The site on this DUF2442 domain-containing protein from Hymenobacter sp. GOD-10R poses a mixed chemical problem. A strand edge offers backbone hydrogen bonds, aromatic and aliphatic side chains lie beside it, and threonines and charged residues border them. A partner has to cover the greasy surface while replacing the water it strips from the polar groups. All structures and binding effects described here come from computation, not from experiment.

Target sequence: MASINRVEFTTTSVYIFLSGGSFWSCLLTAKPATFLYHATSAQRANWQLANKDTAVEWPDLGETLTMEQMK

Starting minibinder, 78 residues: GSVLLKVRFNEPVDASDKAIVQRGLRRAKRLARRVVRKQPGLSDEQVREIVKRITIAVIERLVEKGEIEIPSVSIEVD

Predicted structure:
Amino acid sequence: MASINRVEFTTTSVYIFLSGGSFWSCLLTAKPATFLYHATSAQRANWQLANKDTAVEWPDLGETLTMEQMK
Amino acid sequence: GSVLLKVRFNEPVDASDKAIVQRGLRRAKRLARRVVRKQPGLSDEQVREIVKRITIAVIERLVEKGEIEIPSVSIEVD
Repeated sequence: MASINRVEFTTTSVYIFLSGGSFWSCLLTAKPATFLYHATSAQRANWQLANKDTAVEWPDLGETLTMEQMK
Repeated sequence: GSVLLKVRFNEPVDASDKAIVQRGLRRAKRLARRVVRKQPGLSDEQVREIVKRITIAVIERLVEKGEIEIPSVSIEVD
């Protein structure tokens, strides 16, 4: 069962690192990551894992990114 | 152990972008092998982390240079 380990950002993209050595990346200009595009560095960094490590929540933004959305 | 890189495109991607990414992954593997060879005693997990970091660096360069515009991608490092 894959799960999320951590989140990182580059200038262009969000990176979601998964168990087993995989990662998913998405341009901040593309769905489902667009809610992160205008967020400050502090807001982006304030994330937490949820739903048994299958989702990432950003409390400051009121948004969630799920593994289902990374398919 | 050997390390495999596999890419999954999460949305339709034209053949040109797919080819550029696949060439990038081959380059990432070559660079990672060179780095690992210079550092004896690395665990399999440490090797996978090196491969992952180099792969990200390669993809970021392709995006920054405008050579690809792929909304999202999944990379497996086995």

In the starting model, binder Pro71, Val73 and Ile75, in and just before strand 2, pair backbone to backbone with target Leu27, Ser25 and Phe23. From the binder's helix 2, Ile56 rests on target Tyr15, Phe17 and Phe23, and Glu60 hydrogen-bonds to target Thr10, Thr12 and Tyr15. Binder Glu49 and Arg53 form salt bridges with target Arg6 and Glu8, respectively. Every mutation is in the binder, and each variant is built on and compared with the best design so far, the incumbent.

## Lys52Ile

Lys52Ile, in helix 2, has no appreciable consequence for predicted complex formation. The lysine lies against target Phe17, Gly21 and Phe23, with its charge near the similarly charged Arg6. Isoleucine removes that charge and keeps both rings covered, while binder Arg48 and Thr55 pick up target Gly21 and Phe23. The rearrangement brings no net benefit, so lysine stays.

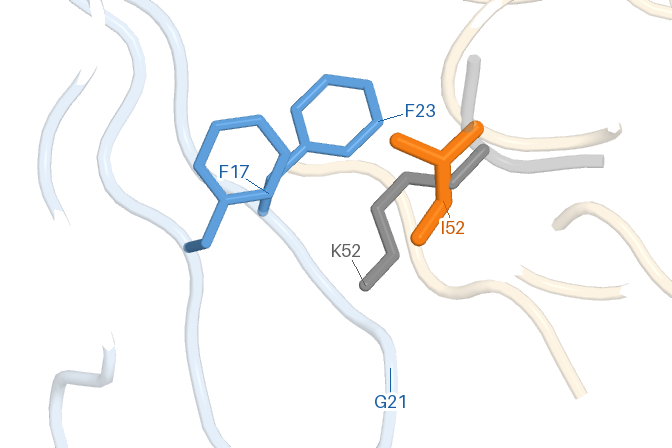
Lys52Ile beside target Phe17, Gly21 and Phe23, with the old side chain in gray, the new one in orange and target residues in blue. In every panel, a dashed line is a polar contact in that particular model; the text goes by what most predictions agree on, which may be fewer bonds.

## Ser16Lys

According to the prediction, Ser16Lys makes the binder no better or worse at holding the target. Neither residue makes a lasting target contact from this position in helix 1, so the added charge presumably has nothing to act on. Serine is retained.

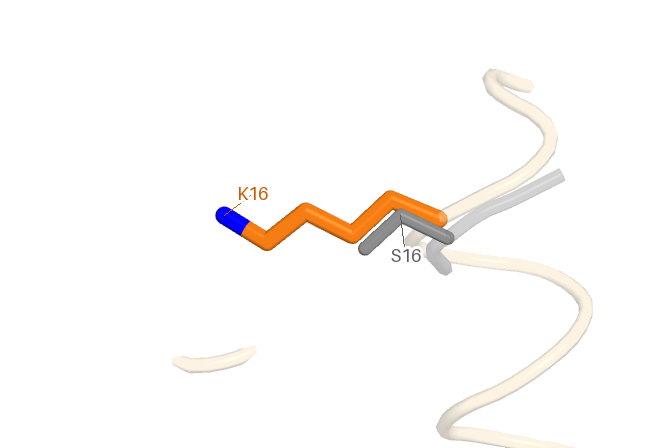
Ser16Lys, with no target residue near enough to be drawn.

## Arg8Phe

The Arg8Phe variant is modelled to be as good a binder as the incumbent, which stays. The arginine, on strand 1, only grazes target Met70 and Lys71, and the phenylalanine finds no steady partner. So marginal a contact seems to cost little when it goes.

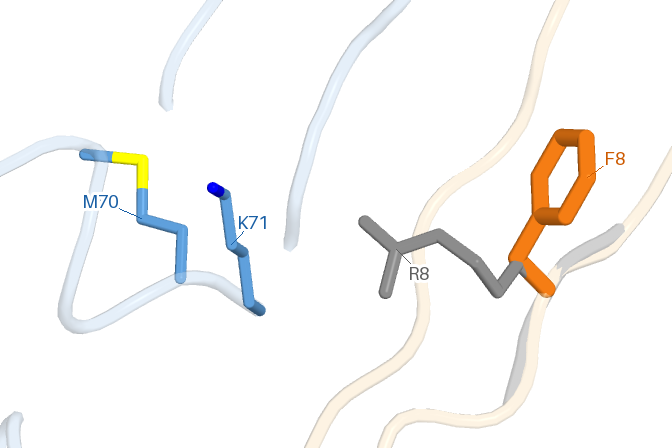
Arg8Phe with target Met70 and Lys71.

## Glu69Tyr

In predicted binding, Glu69Tyr makes the design superior to the incumbent. The glutamate, in the loop before strand 2, has no stable contact with the target, whereas tyrosine settles against target Leu27. An aromatic ring can shield a leucine from water far better than a carboxylate can, which plausibly accounts for the gain. Tyr69 is carried forward.

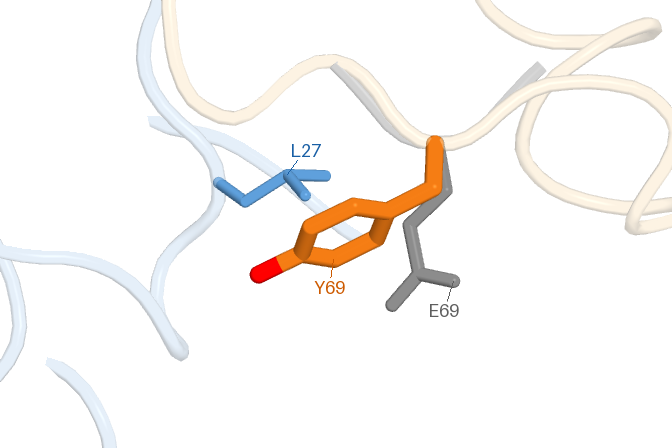
Glu69Tyr with target Leu27.

## Tyr69Trp/Ser72Glu

For Tyr69Trp/Ser72Glu, computed binding is far lower, and the pair is dropped. In the incumbent, Tyr69 covers target Leu27 and Ser72, on strand 2, sits against target Trp24 and Cys26. The variant cannot be placed reliably on the target at all. The indole may be too large, or the glutamate may force a charge against a nonpolar surface, but the two effects cannot be separated.

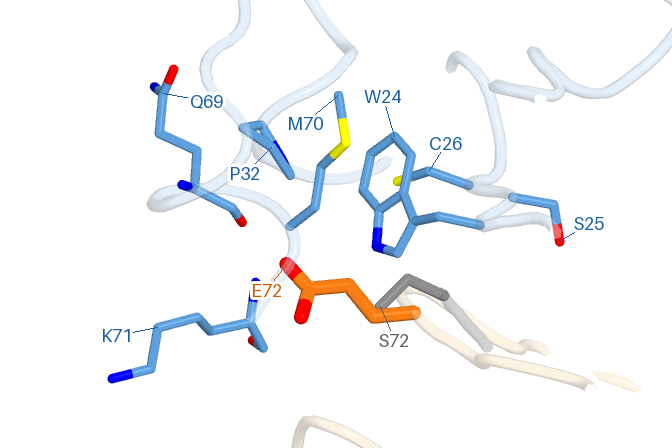
Ser72Glu with nearby target residues, including Trp24, Ser25 and Cys26.

## Glu60Ile

The predicted consequence of Glu60Ile for complex formation is a large loss. From helix 2, the glutamate hydrogen-bonds to target Thr10, Thr12 and Tyr15, all of which bear hydroxyls. An isoleucine side chain cannot accept such bonds, and the variant has no well-defined binding mode. The carboxylate looks like a polar anchor for the helix, and it stays.

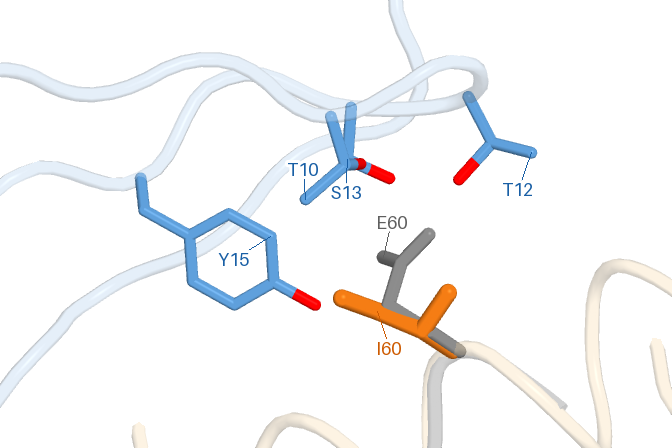
Glu60Ile, overlaid on the earlier design's pose, with target Thr10, Thr12, Ser13 and Tyr15.

## Ile56Leu/Glu64Lys

The prediction has Ile56Leu/Glu64Lys, both in helix 2, making the binder much worse at holding the target. Leucine still meets target Tyr15 and Phe17 but misses Phe23, while position 64 goes from brushing target Thr11 and Thr12 to brushing only Thr12. Binder Lys52 also loses its packing against target Phe23, as does Glu60 against Tyr15. Altered branching at 56 may loosen the fit over the aromatic patch, though the charge reversal could contribute too. Neither mutation is kept.

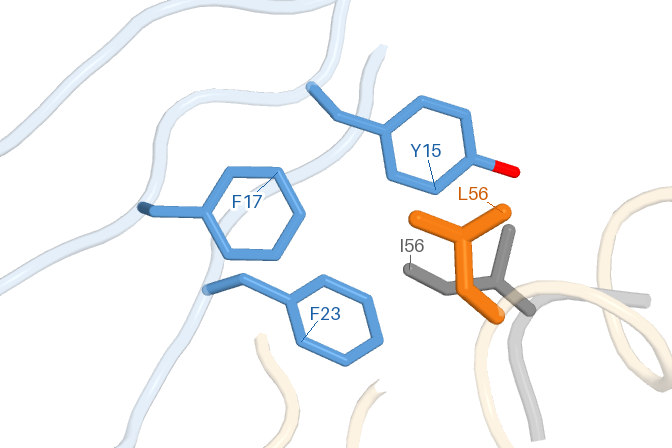
Ile56Leu with target Tyr15, Phe17 and Phe23.

## Arg8Lys

The Arg8Lys variant is expected to bind about as well as the incumbent. Lysine preserves the charge on strand 1 but gives up the glancing contact with target Met70 and Lys71. As with phenylalanine, that seems to matter little, and arginine remains.

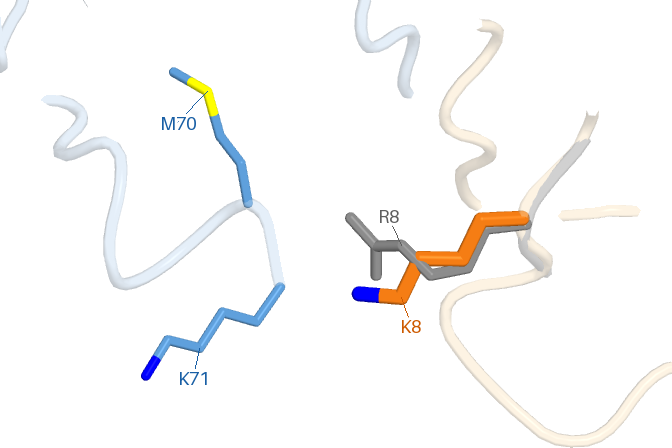
Arg8Lys with target Met70 and Lys71.

## Ile70Tyr

In modelled binding, Ile70Tyr leaves the design far inferior to the incumbent. This loop isoleucine only skims target Leu27, yet with tyrosine no dependable arrangement of the complex emerges. So light a contact does not explain the size of the loss; perhaps the bulky ring disturbs the binder's own loop. The mutation is discarded.

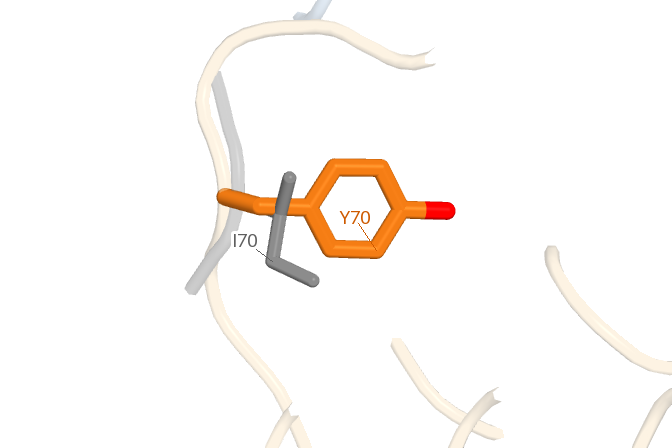
Ile70Tyr, with no target residue within drawing range.

## Tyr69Phe

For Tyr69Phe, predicted binding is lower. Phenylalanine still lies against target Leu27, so the contacts do not account for the difference. The only chemical change is the missing hydroxyl, which may suit a partly exposed loop position. Tyrosine stays.

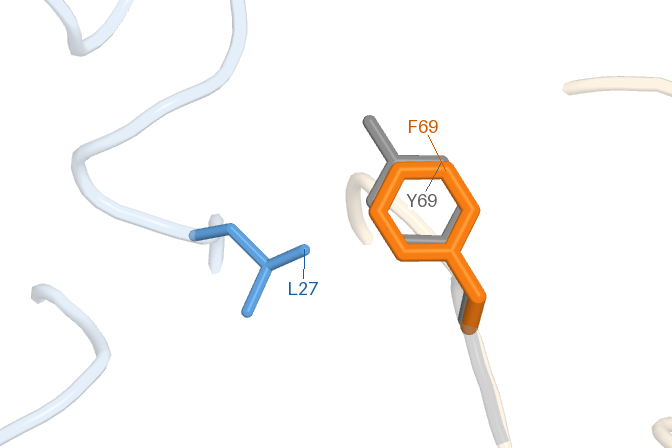
Tyr69Phe with target Leu27.

## Val77Gln

Val77Gln brings a loss in computed complex formation and is not kept. The valine, on strand 2, lightly touches target Gly20 and Gly21. Glutamine makes fuller contact with Gly21, but binder Glu60 no longer rests against target Tyr15. A beta-branched, nonpolar residue may support the strand better than a long polar one, whatever contact the latter adds.

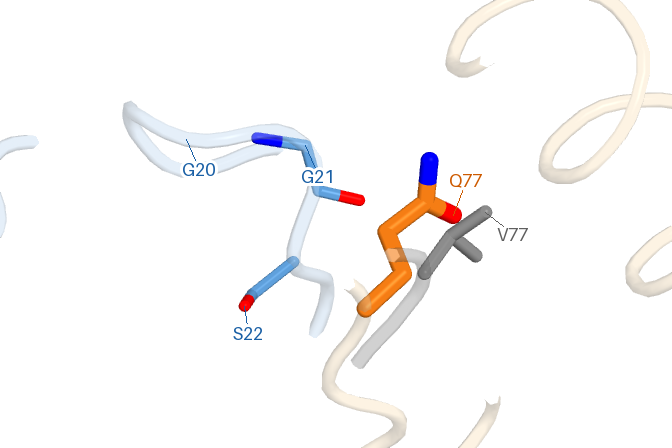
Val77Gln with target Gly20, Gly21 and Ser22.

## Lys52Leu

According to the prediction, Lys52Leu makes the binder worse at holding the target. Leucine keeps the contacts with target Phe17 and Phe23 and removes the charge near Arg6. Along the strand, binder Ser72 trades packing against target Trp24 for a hydrogen bond to it, and Ser72 and Val73 gain hydrogen bonds to target Ser25. These changes do not readily explain a loss. Since isoleucine brings no gain either, the nearby like charge seems a minor liability at most, and Lys52 stays.

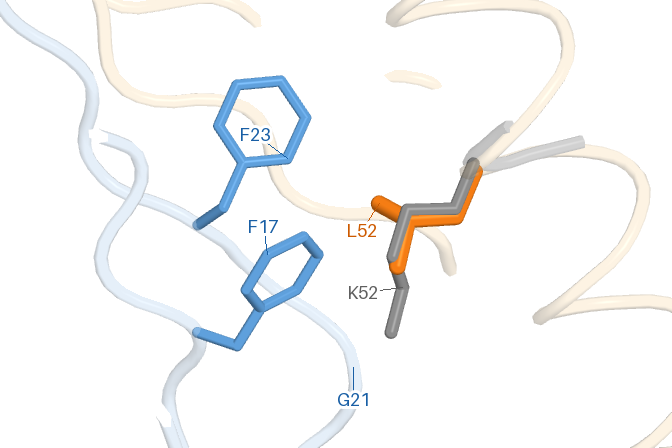
Lys52Leu with target Phe17, Gly21 and Phe23.

## Tyr69Ile

The Tyr69Ile variant is predicted to be a far worse binder than the incumbent and is set aside. Isoleucine fails to maintain the tyrosine's contact with target Leu27. Hydrophobicity alone is apparently insufficient in this loop, where the reach and flat face of a ring probably matter.

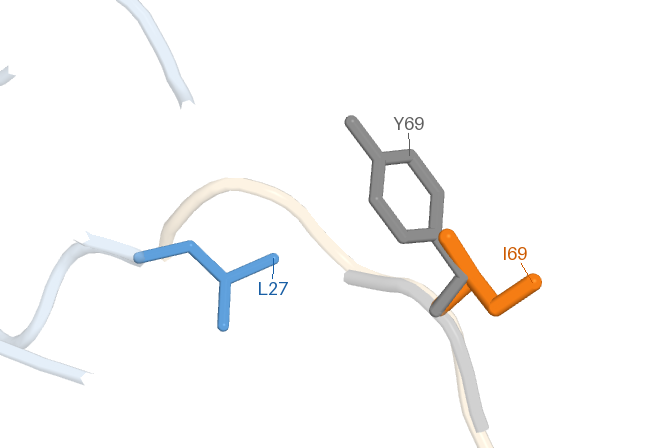
Tyr69Ile with target Leu27.

## Thr55Gln

In expected binding, Thr55Gln makes the design far inferior to the incumbent. The threonine, on helix 2, just reaches target Phe23, and glutamine holds no steady contact, although binder Val77 gains packing against target Gly21 and a backbone hydrogen bond to Ser22. The contacts leave so large a drop unexplained. A compact side chain may simply fit better beside the aromatic patch, and threonine is retained.

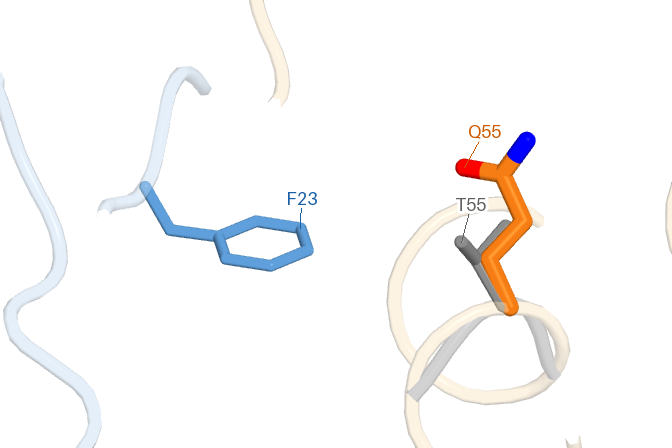
Thr55Gln with target Phe23.

## Val73Met

For Val73Met, computed binding is higher, and the variant becomes the incumbent. The backbone hydrogen bond from this strand 2 position to target Ser25 is unchanged. The difference appears at binder Glu60, which leaves target Tyr15, settles against Thr12 and bonds to its backbone. Methionine may alter how the binder's strand and helix sit together, though that is an inference.

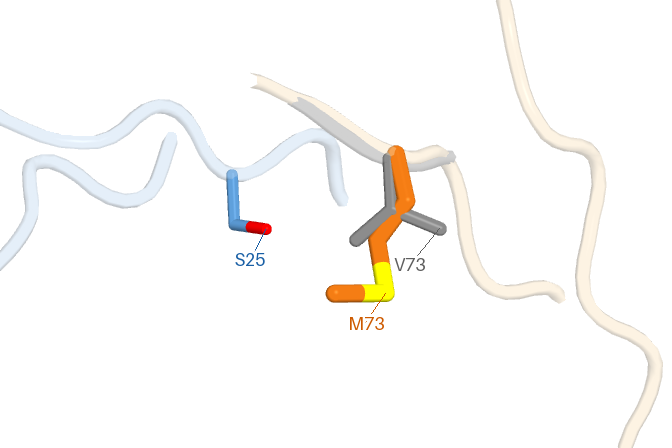
Val73Met with target Ser25.

## Ile70Val/Ser74Thr

The modelled consequence of Ile70Val/Ser74Thr for complex formation is a gain, and both are carried forward. In the loop, valine skims target Leu27 just as isoleucine does. On strand 2, threonine keeps serine's light contacts with target Phe23, Trp24 and Met70 and adds one with Ser22. Threonine's preference for strands could help, but neither mutation is tested alone, so the credit belongs to the pair.

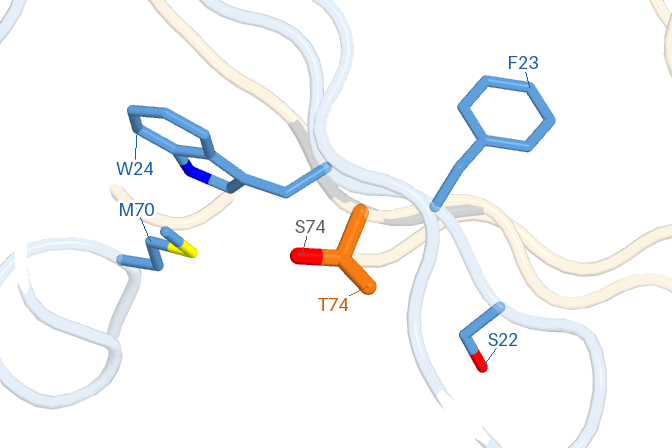
Ser74Thr with target Ser22, Phe23, Trp24 and Met70.

## Ser72Ala

By the prediction, Ser72Ala leaves the binder no better or worse at holding the target. Alanine sits against target Trp24 and Cys26 as serine does, suggesting that the hydroxyl is dispensable. Binder Glu60 returns to target Tyr15, giving up its packing against Thr12 and its bonds to the backbone of Thr11 and Thr12. Serine stays.

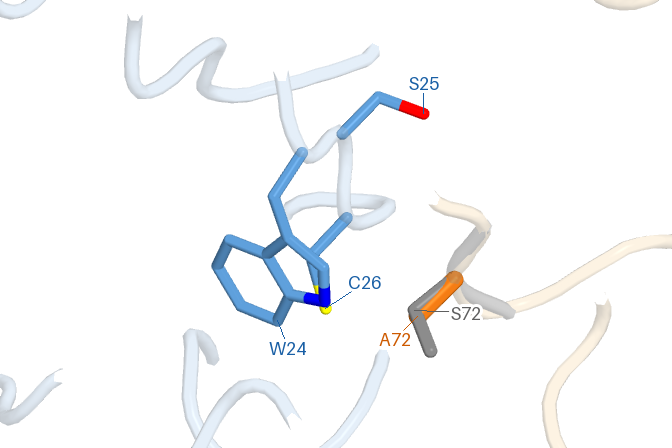
Ser72Ala with target Trp24, Ser25 and Cys26.

## What the target wants

The best design carries Glu69Tyr/Ile70Val/Val73Met/Ser74Thr. It is predicted to bind far better than the start, with a confidently modelled interface.

Final sequence: GSVLLKVRFNEPVDASDKAIVQRGLRRAKRLARRVVRKQPGLSDEQVREIVKRITIAVIERLVEKGEIYVPSMTIEVD

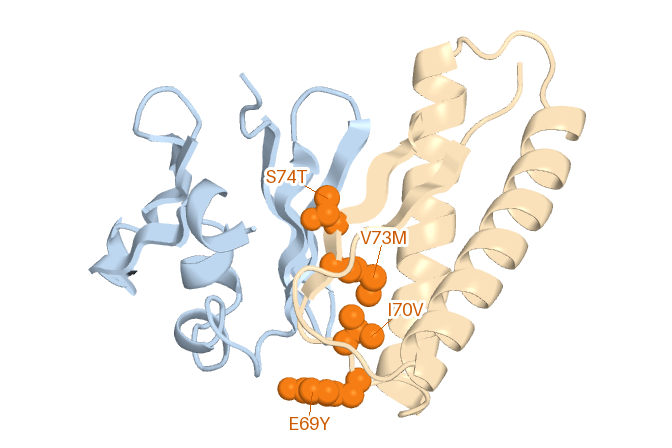
The whole final complex, with the target in pale blue, the binder in pale orange and side chains that differ from the start as orange spheres.

The predictions favor a binder that pairs a strand with the target's edge and lays a helix over the adjoining aromatic patch. Binder Pro71, Met73, Ile75 and Val77 make the backbone bonds, to target Leu27, Ser25, Phe23 and Gly21. Along this stretch of the binder, the preferred side chains are a small serine or alanine at 72, methionine over valine at 73, valine over glutamine at 77, and Val70 together with Thr74. At 69, facing target Leu27, tyrosine does best among the residues tried.

On the binder's helix, the models favor glutamate at 60 for the target's hydroxyl cluster and a compact threonine at 55. Ile56 and Lys52 cover the target's aromatic rings, while the salt bridges from Glu49 and Arg53 persist but are untested. Binder positions 8 and 16 appear indifferent to the changes tried.

The predictions argue against isoleucine at 60 or 69, tyrosine at 70, glutamine at 55 and leucine at 52, and against Tyr69Trp/Ser72Glu and Ile56Leu/Glu64Lys as pairs. Added bulk or hydrophobicity seems to pay here only where its shape fits and the polar anchor is preserved.